A binder for this site on a DNA-binding transcriptional regulator of the LysR family, from Actinomycetes, faced a problem of mixed chemistry. It had to cover a helix rich in small, nonpolar side chains while also accommodating the charged groups and exposed backbone around it. All structures and binding outcomes here were computed, and none was tested by experiment.

Target sequence, possibly a single domain: MHELTTASQLAKLRAEELDVGLVRHPCDTVGLESSEVVHRRLGVVLPAGHRAAGQEVVRLRSLDGSPLVIFPREMAPRLYDHMLEACRDNGFLPGAIRHARNPHFVHGLVMSGLGAHLNEEPYDELPAGLVWRPIDEPWLTWSTSAVWLPVQGGEVATAFAAAALAGLREVGHA

Starting binder, a 65-residue minibinder: RPRRMRRRLRSPSGDEYDVDLEIFVDDDGYTLLRLTMTDKDGDTWSLVIALDGPPRASLRRRRAR

Here is the predicted structure of the unmutated complex.
């Protein structure tokens, strides 16, 4: 099993080394066909002691000045920039930006730095001391589609893309 | 929440497919959704996506007898 970032999937599709990709927007899909987009609203992972953790729904501006824990930019450069723009435009200027390579690092950096991490609702329970709260900005979402080269767009690849979206709907994407 | 599920899905063209869904956590802590589909010719297709991170690799499995 290979883990490919959005950037790597796009490169492999164009090189015909991948038949179907799943990518989060915004990203550069020039020359590719894509499915409809499915959305999953984001929230924020916070330490239970964070000032915003007592809110049932958190506005981005309530996080202003907190450290932001986010994936490294090279994994999805346009999505990364989009996320930072959304924070800034809605009154959240991070006090620091910390890059975490995986969820284990995310949880450690959030706990140790009294930080904030934007993500969809966790499927499983978070470690003790962390909470997740929905974000009040409904347009802040993971927005996902399947993508493929036009030459790869036969009946089976299209069915597989539909199955992938159906799978995402089973876990709460709409 | 279910960790393994089977669903029958209909494509826009009207074809029906059996899809197996599995949710698991990898060694890096990502929560992953694995999908496996068998097409009407018996070929198996699979992919994995990380739910709690940037989108991850999709793999296509070619015909196996």
């Amino acid at each position: 099993m290979h883990e490919l970032t959005t950037a790597s999937q796009l490169a492999k599709l164009r090189a015909e080394e991948l038949d179907v990709g799943l990518v989060r927007h915004p990203c550069d899909t020039v020359g590719l066909e894509s499915s409809e987009v499915v959305h999953r609203r984001l929230g924020v992972v916070l330490p239970a002691g964070h000032r915003a953790a007592g809110q049932e729904v958190v506005r981005l501006r309530s996080l202003d000045g907190s450290p932001l824990v986010i994936f490294p930019r090279e994994m999805a450069p346009r999505l990364y920039d989009h996320m930072l723009e959304a924070c800034r435009d809605n009154g959240f200027l991070p006090g620091a930006i910390r890059h975490a390579r995986n969820p284990h690092f995310v949880h450690g950096l959030v706990m140790s730095g009294l930080g904030a991490h934007l993500n969809e609702e966790p499927y499983d329970e978070l470690p003790a001391g962390l909470v997740w709260r929905p974000i009040d900005e409904p347009w802040l979402t993971w927005s996902t589609s399947a993508v493929w080269l036009p030459v790869q767009g036969g009946e089976v690849a299209t069915a597989f893309a539909a199955a992938a979206l159906a799978g995402l709907r089973e876990v709460g994407h709409a | 929440r279910p960790r393994r599920m089977r669903r029958r899905l209909r494509s826009p063209s009207g074809d029906e497919y059996d899809v197996d869904l599995e949710i698991f956590v990898d060694d890096d802590g990502y929560t992953l959704l694995r999908l496996t589909m068998t097409d009407k010719d018996g070929d198996t297709w699979s992919l994995v996506i990380a739910l709690d991170g940037p989108p991850r690799a999709s793999l296509r499995r070619r015909r196996a007898r």

## Mutant 1

The short version for L9→Q, D28→Y, M37→R and R56→E was likely worse binding. No reliable pose emerged, so the new contacts were unknown. Binder L9 and M37 had rested on the target's A163, A166 and F160, a surface that plausibly disfavored polar replacements. R56→E also put an acid where the binder had met target E3.

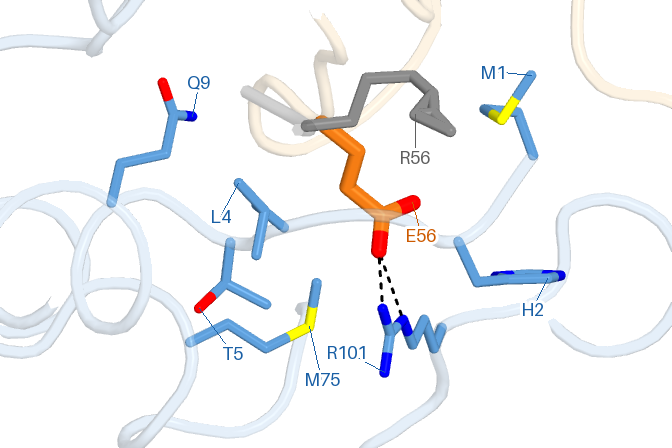
R56→E near target L4, T5 and Q9, with the old side chain gray, the new one orange and target residues blue. The close-ups each come from a single predicted structure, whose polar contacts are dashed; the description keeps to bonds found in a majority of the models.

## Mutant 2

With Y17→W, Y30→M, M37→F and L51→W introduced, binding was predicted to weaken. The original residues had touched the target's A159, N102 and P103, F160, and V171, respectively. Three larger aromatics may have crowded the interface, but the mutant could not be placed with confidence.

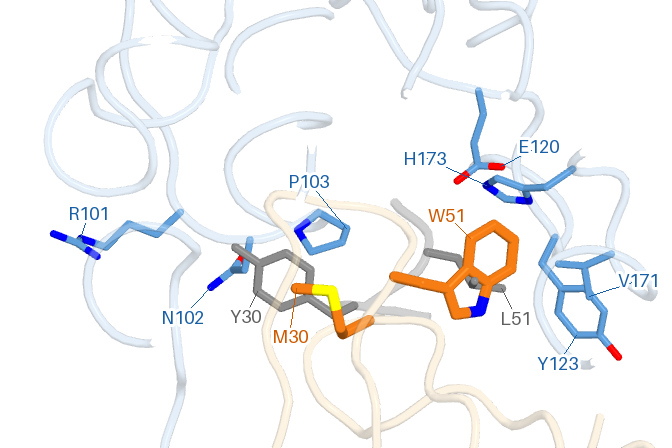
L51→W and Y30→M with target N102, P103, Y123 and V171.

## Mutant 3

Modelling M5→A and L33→V suggested much poorer binding, again without a dependable pose. Binder M5 had only grazed target E170, whereas L33 had lain against G167 and L168. Glycine leaves room for a partner's side chain, and valine may have been too short to fill it. The starting binder remained the working design.

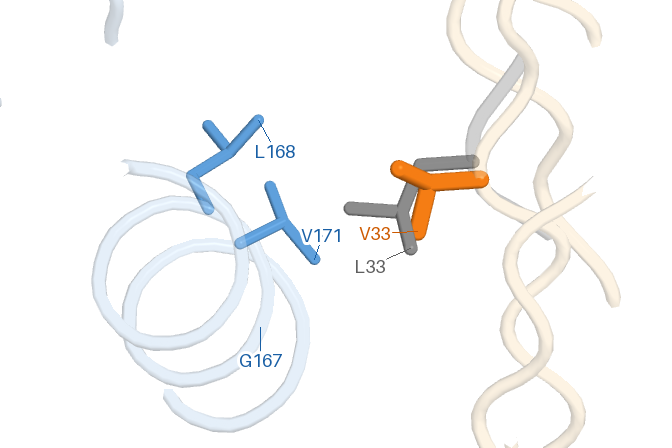
L33→V with target G167, L168 and V171.

## Mutant 4

For Y30→F, L35→V, G53→F and R60→F, the short version was likely much better binding. In a binder loop, F53 kept the backbone hydrogen bond to target R24 and added a ring against F71, R101, N102, P103 and V106. That new packing was the most plausible source of the gain, though it was not tested alone.

Binder F30 still lay on target N102 and P103, without tyrosine's hydrogen bond to the R101 backbone. V35 touched target A163 as well as A164, and position 60 still had no steady partner. This became the working design.

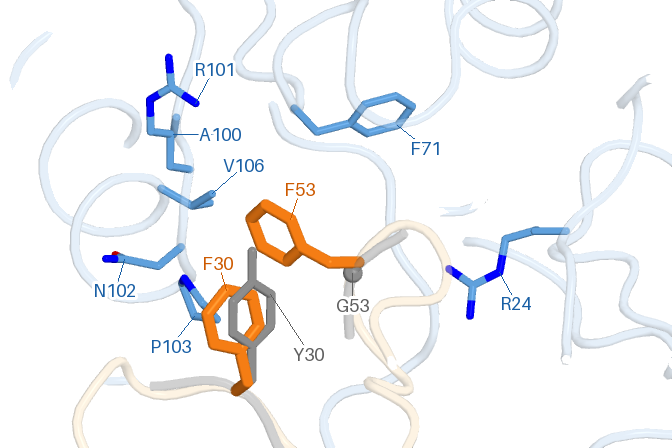
G53→F and Y30→F with target R24, F71, N102 and P103.

## Mutant 5

Introducing W45→A and L59→E was expected to weaken binding greatly. The binder's tryptophan had covered target V156 and F160, while alanine reached only F160, probably leaving nonpolar surface exposed. Position 59 went from resting on target L18 to brushing L4, E17 and L18. Either mutation could have contributed.

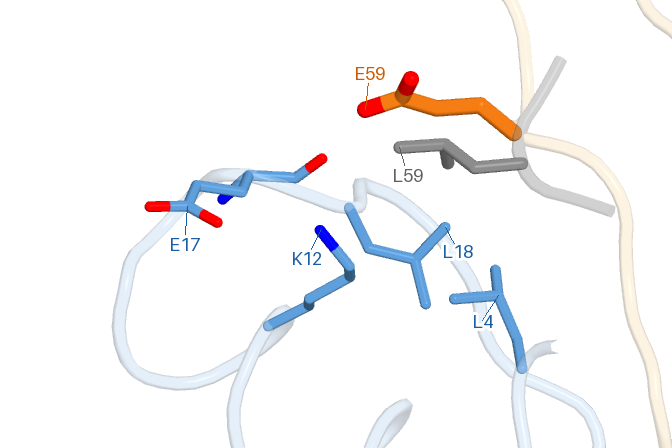
L59→E with target L4, K12, E17 and L18.

## Mutant 6

The calculations for R7→F and L47→M suggested essentially unchanged binding. Binder position 7 traded a salt bridge with target E170 for packing on A166. M47 kept leucine's contacts with target L22 and F160 and added G21. The salt bridge thus seemed dispensable, unless gains offset its loss. Neither mutation was kept.

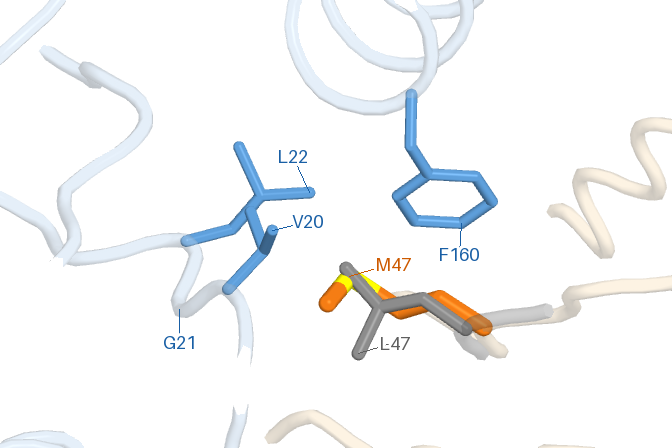
L47→M with target G21, L22 and F160.

## Mutant 7

The short version for L33→N and F53→Q was likely much worse binding. Polar amides replaced the binder's leucine over target G167 and L168 and its ring beside F71 and P103. No trustworthy pose resulted, but burying amides without hydrogen-bond partners is generally costly.

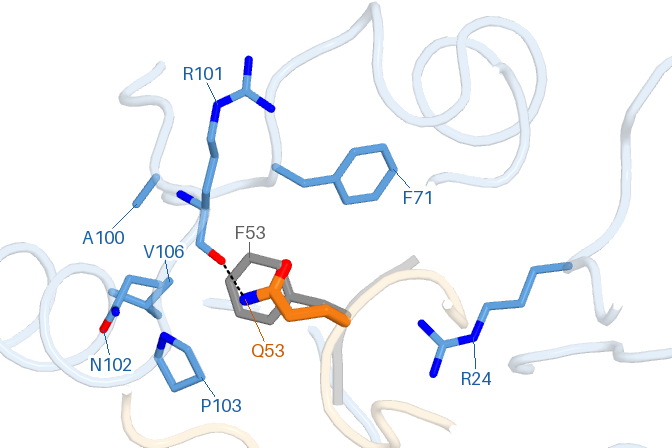
F53→Q with target R24, F71, N102 and P103.

## Mutant 8

With L9→N and D26→M, binding was predicted to weaken sharply. Binder L9 had packed against target A162 and A163, but asparagine scarcely reached A163. M26 removed an acid near target E3 and only skimmed M1, while binder R1 and I23 lost touch with target Y123. As with the earlier glutamine, a polar residue at position 9 seemed poorly suited to the alanines.

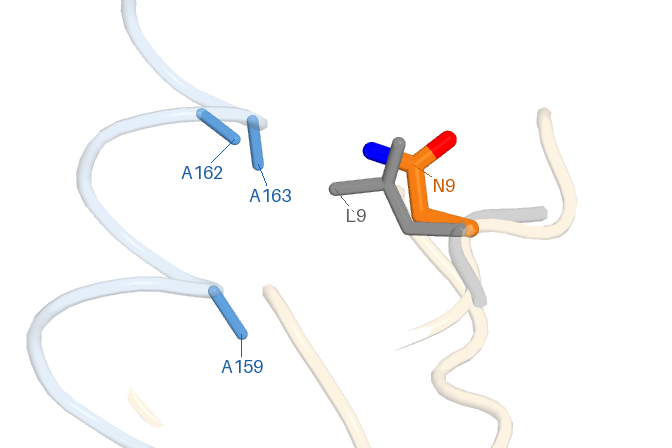
L9→N with target A159, A162 and A163.

## Mutant 9

Modelling R3→H, V35→Y, S46→M and P55→Y suggested far poorer binding. Binder H3 lost the salt bridge to target D124. Y55 touched target T5 and M75, giving up proline's backbone hydrogen bond with T6 and its packing on L22, V23 and R24. Position 46 stayed marginal.

Binder Y35 actually gained contacts, reaching target F160 and G167 and hydrogen-bonding to the A164 backbone. Its bulk may have displaced neighbors, since binder L21 and M37 each lost a contact with that helix.

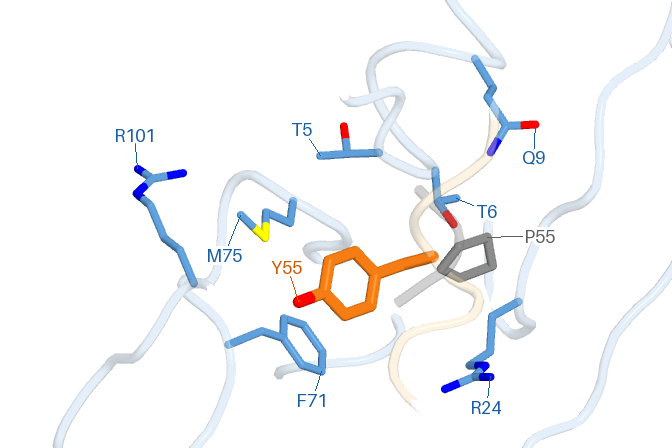
P55→Y with target T5, T6, R24 and M75.

## Mutant 10

For L33→E and P55→A, the short version was likely much worse binding. Binder E33 kept target G167 but lost L168, placing a charge on nonpolar surface. A55 touched only target M75 and, like tyrosine before it, lost the bond with T6. Since both a large and a small replacement did so, proline's backbone constraint may have been shaping this loop.

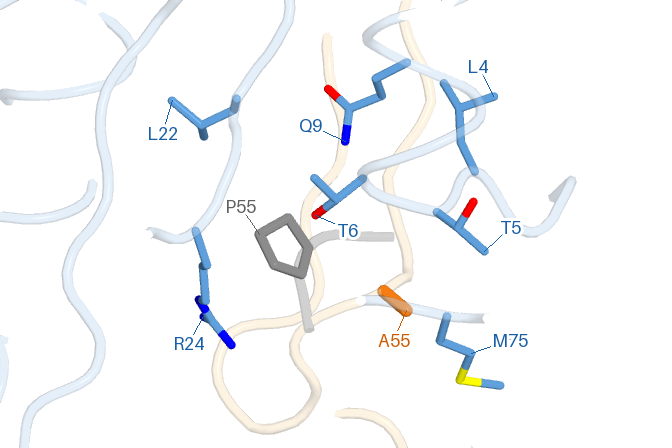
P55→A with target T6, L22, R24 and M75.

## Mutant 11

Once F30→L, M37→I, D52→E and F53→L were introduced, binding was expected to weaken greatly, and the pose became uncertain. Both binder rings had met target N102 and P103, M37 had covered A159 and F160, and D52 had made a backbone hydrogen bond to N119. Leucine preserved nonpolar character, so the rings' broad, flat shape may have mattered, though four simultaneous mutations left the cause open.

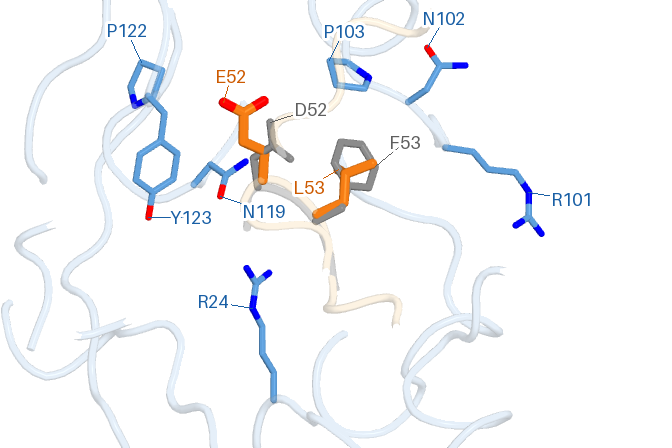
F53→L and D52→E with target R24, N102, P103 and N119.

## Mutant 12

The calculations for R7→Y, D15→E, I49→T and R61→K suggested about the same binding. Binder positions 7 and 61 lost salt bridges to target E170 and D19. E15 lay against target E155, and T49 retained isoleucine's contact with L22. These salt bridges apparently contributed little, and the working design stayed as it was.

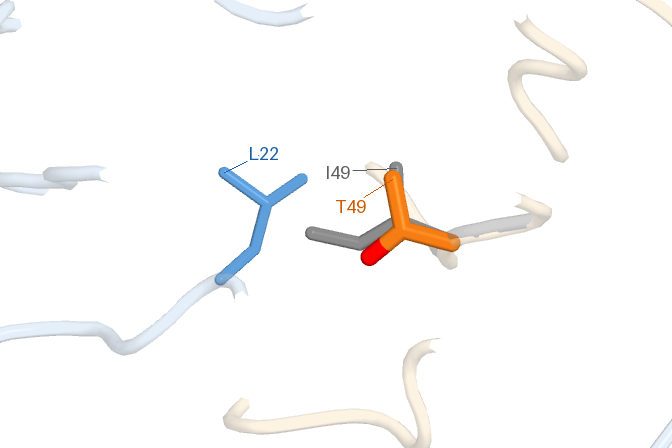
I49→T with target L22.

## Mutant 13

The short version for R7→K and M37→I was likely worse binding. The contacts did not explain it: binder K7 kept the salt bridge to target E170, and I37 still lay on A159 and F160. Because position 7 had tolerated more drastic changes, suspicion fell on isoleucine, which is branched and less adaptable than methionine.

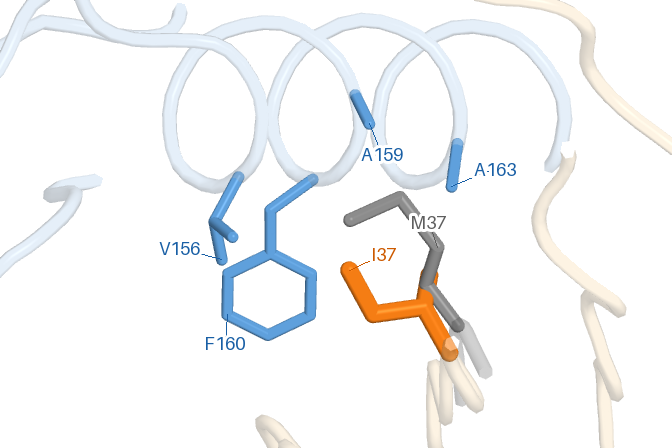
M37→I with target V156, A159, F160 and A163.

## Mutant 14

With D15→N, D28→E, L47→M and S58→T, binding was predicted to improve. Binder D15 had sat near the like-charged target E155. Neutral N15 hydrogen-bonded to it instead, as binder Y17 now did, plausibly turning repulsion into attraction.

Binder E28 kept target N102 and added backbone hydrogen bonding with H104, despite nearing the acidic E3. M47 retained target L22 and F160, while T58 lost serine's packing on M1 and its bond to the H2 backbone. All four mutations entered the working design.

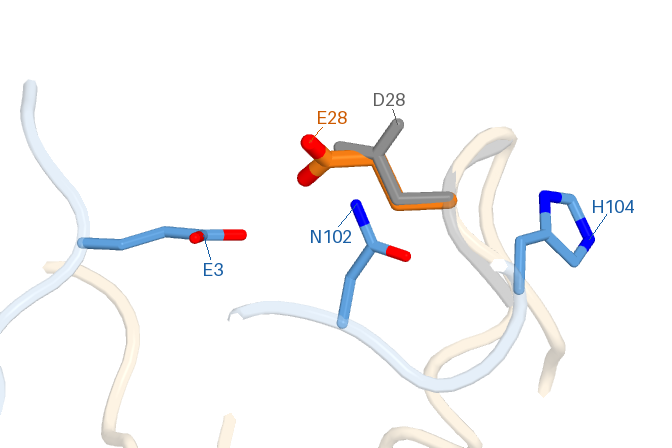
D28→E with target E3, N102 and H104.

## Mutant 15

Modelling D52→N and L59→E suggested better binding. Binder D52 had by now only brushed target P103 and N119, whereas N52 restored a backbone hydrogen bond to N119. E59 packed on target L4, where leucine had lacked a steady partner. Nearby, binder F53 reached target M75, and P54 took over a backbone bond to R24 from L51.

Both mutations were kept. The presence of L59→E here pointed to W45→A as the likelier liability in mutant 5, although the background differed.

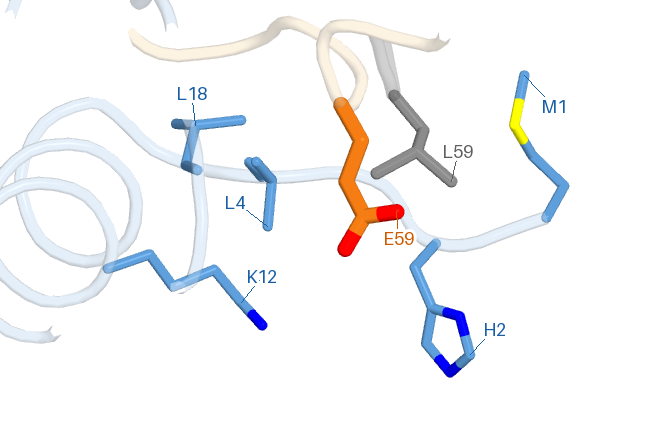
L59→E with target L4, K12 and L18.

## Mutant 16

For L9→A, V35→I, R56→H and E59→L, the short version was likely much worse binding. Binder A9 no longer reached target A162 and A163, H56 gave up the salt bridge with E3 for contact with L4, and L59 left L4 to graze L18. I35 kept valine's partners. Binder N15 and Y17 also lost their bonds to target E155, perhaps because the smaller residue at position 9 let the strands shift.

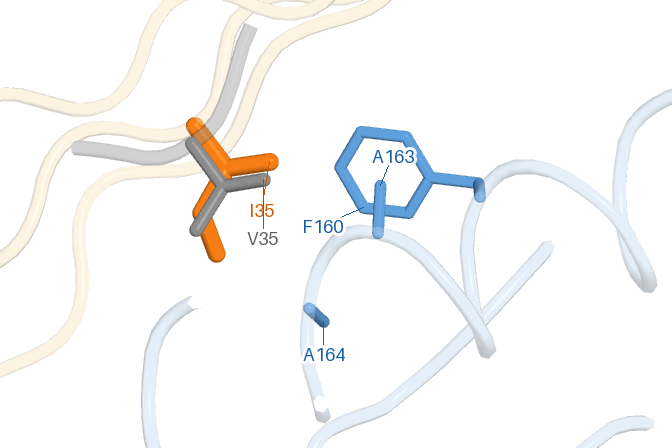
V35→I with target F160, A163 and A164.

## What the target wanted

Mutant 15 was the best design overall, with a confidently modelled interface and much better predicted binding than the start. It carried D15→N, D28→E, Y30→F, L35→V, L47→M, D52→N, G53→F, S58→T, L59→E and R60→F.

Final sequence: RPRRMRRRLRSPSGNEYDVDLEIFVDDEGFTLLRVTMTDKDGDTWSMVIALNFPPRATEFRRRAR

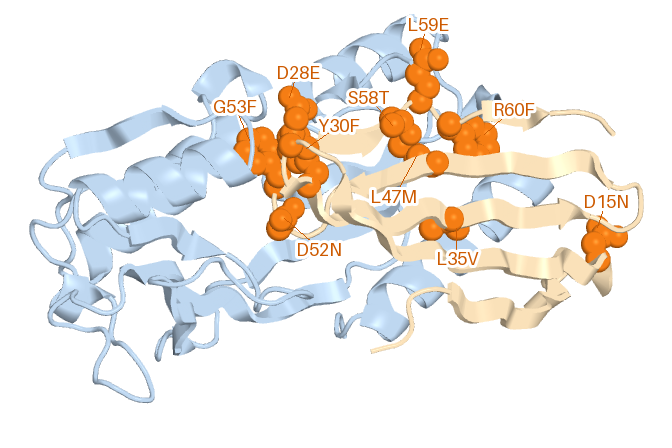
The whole final complex, with the target pale blue, the binder pale orange and side chains differing from the start as orange spheres.

Although no mutation was tested alone, the predictions favored a nonpolar sheet over the target helix from V156 to L168. The binder supplied leucines at 9 and 33, a compact valine at 35, a flexible methionine at 37 and a broad tryptophan at 45. They also favored phenylalanines at binder positions 30 and 53 around target N102 and P103, with proline at 55 beside T6.

At the edges, the predictions favored neutral amides at binder positions 15 and 52, near target E155 and N119, and arginine at 56 facing E3. Positions 7, 47 and 49 appeared more forgiving. They disfavored shrinking the nonpolar anchors or making them polar, adding a bulky ring at 35, and replacing F53 or P55.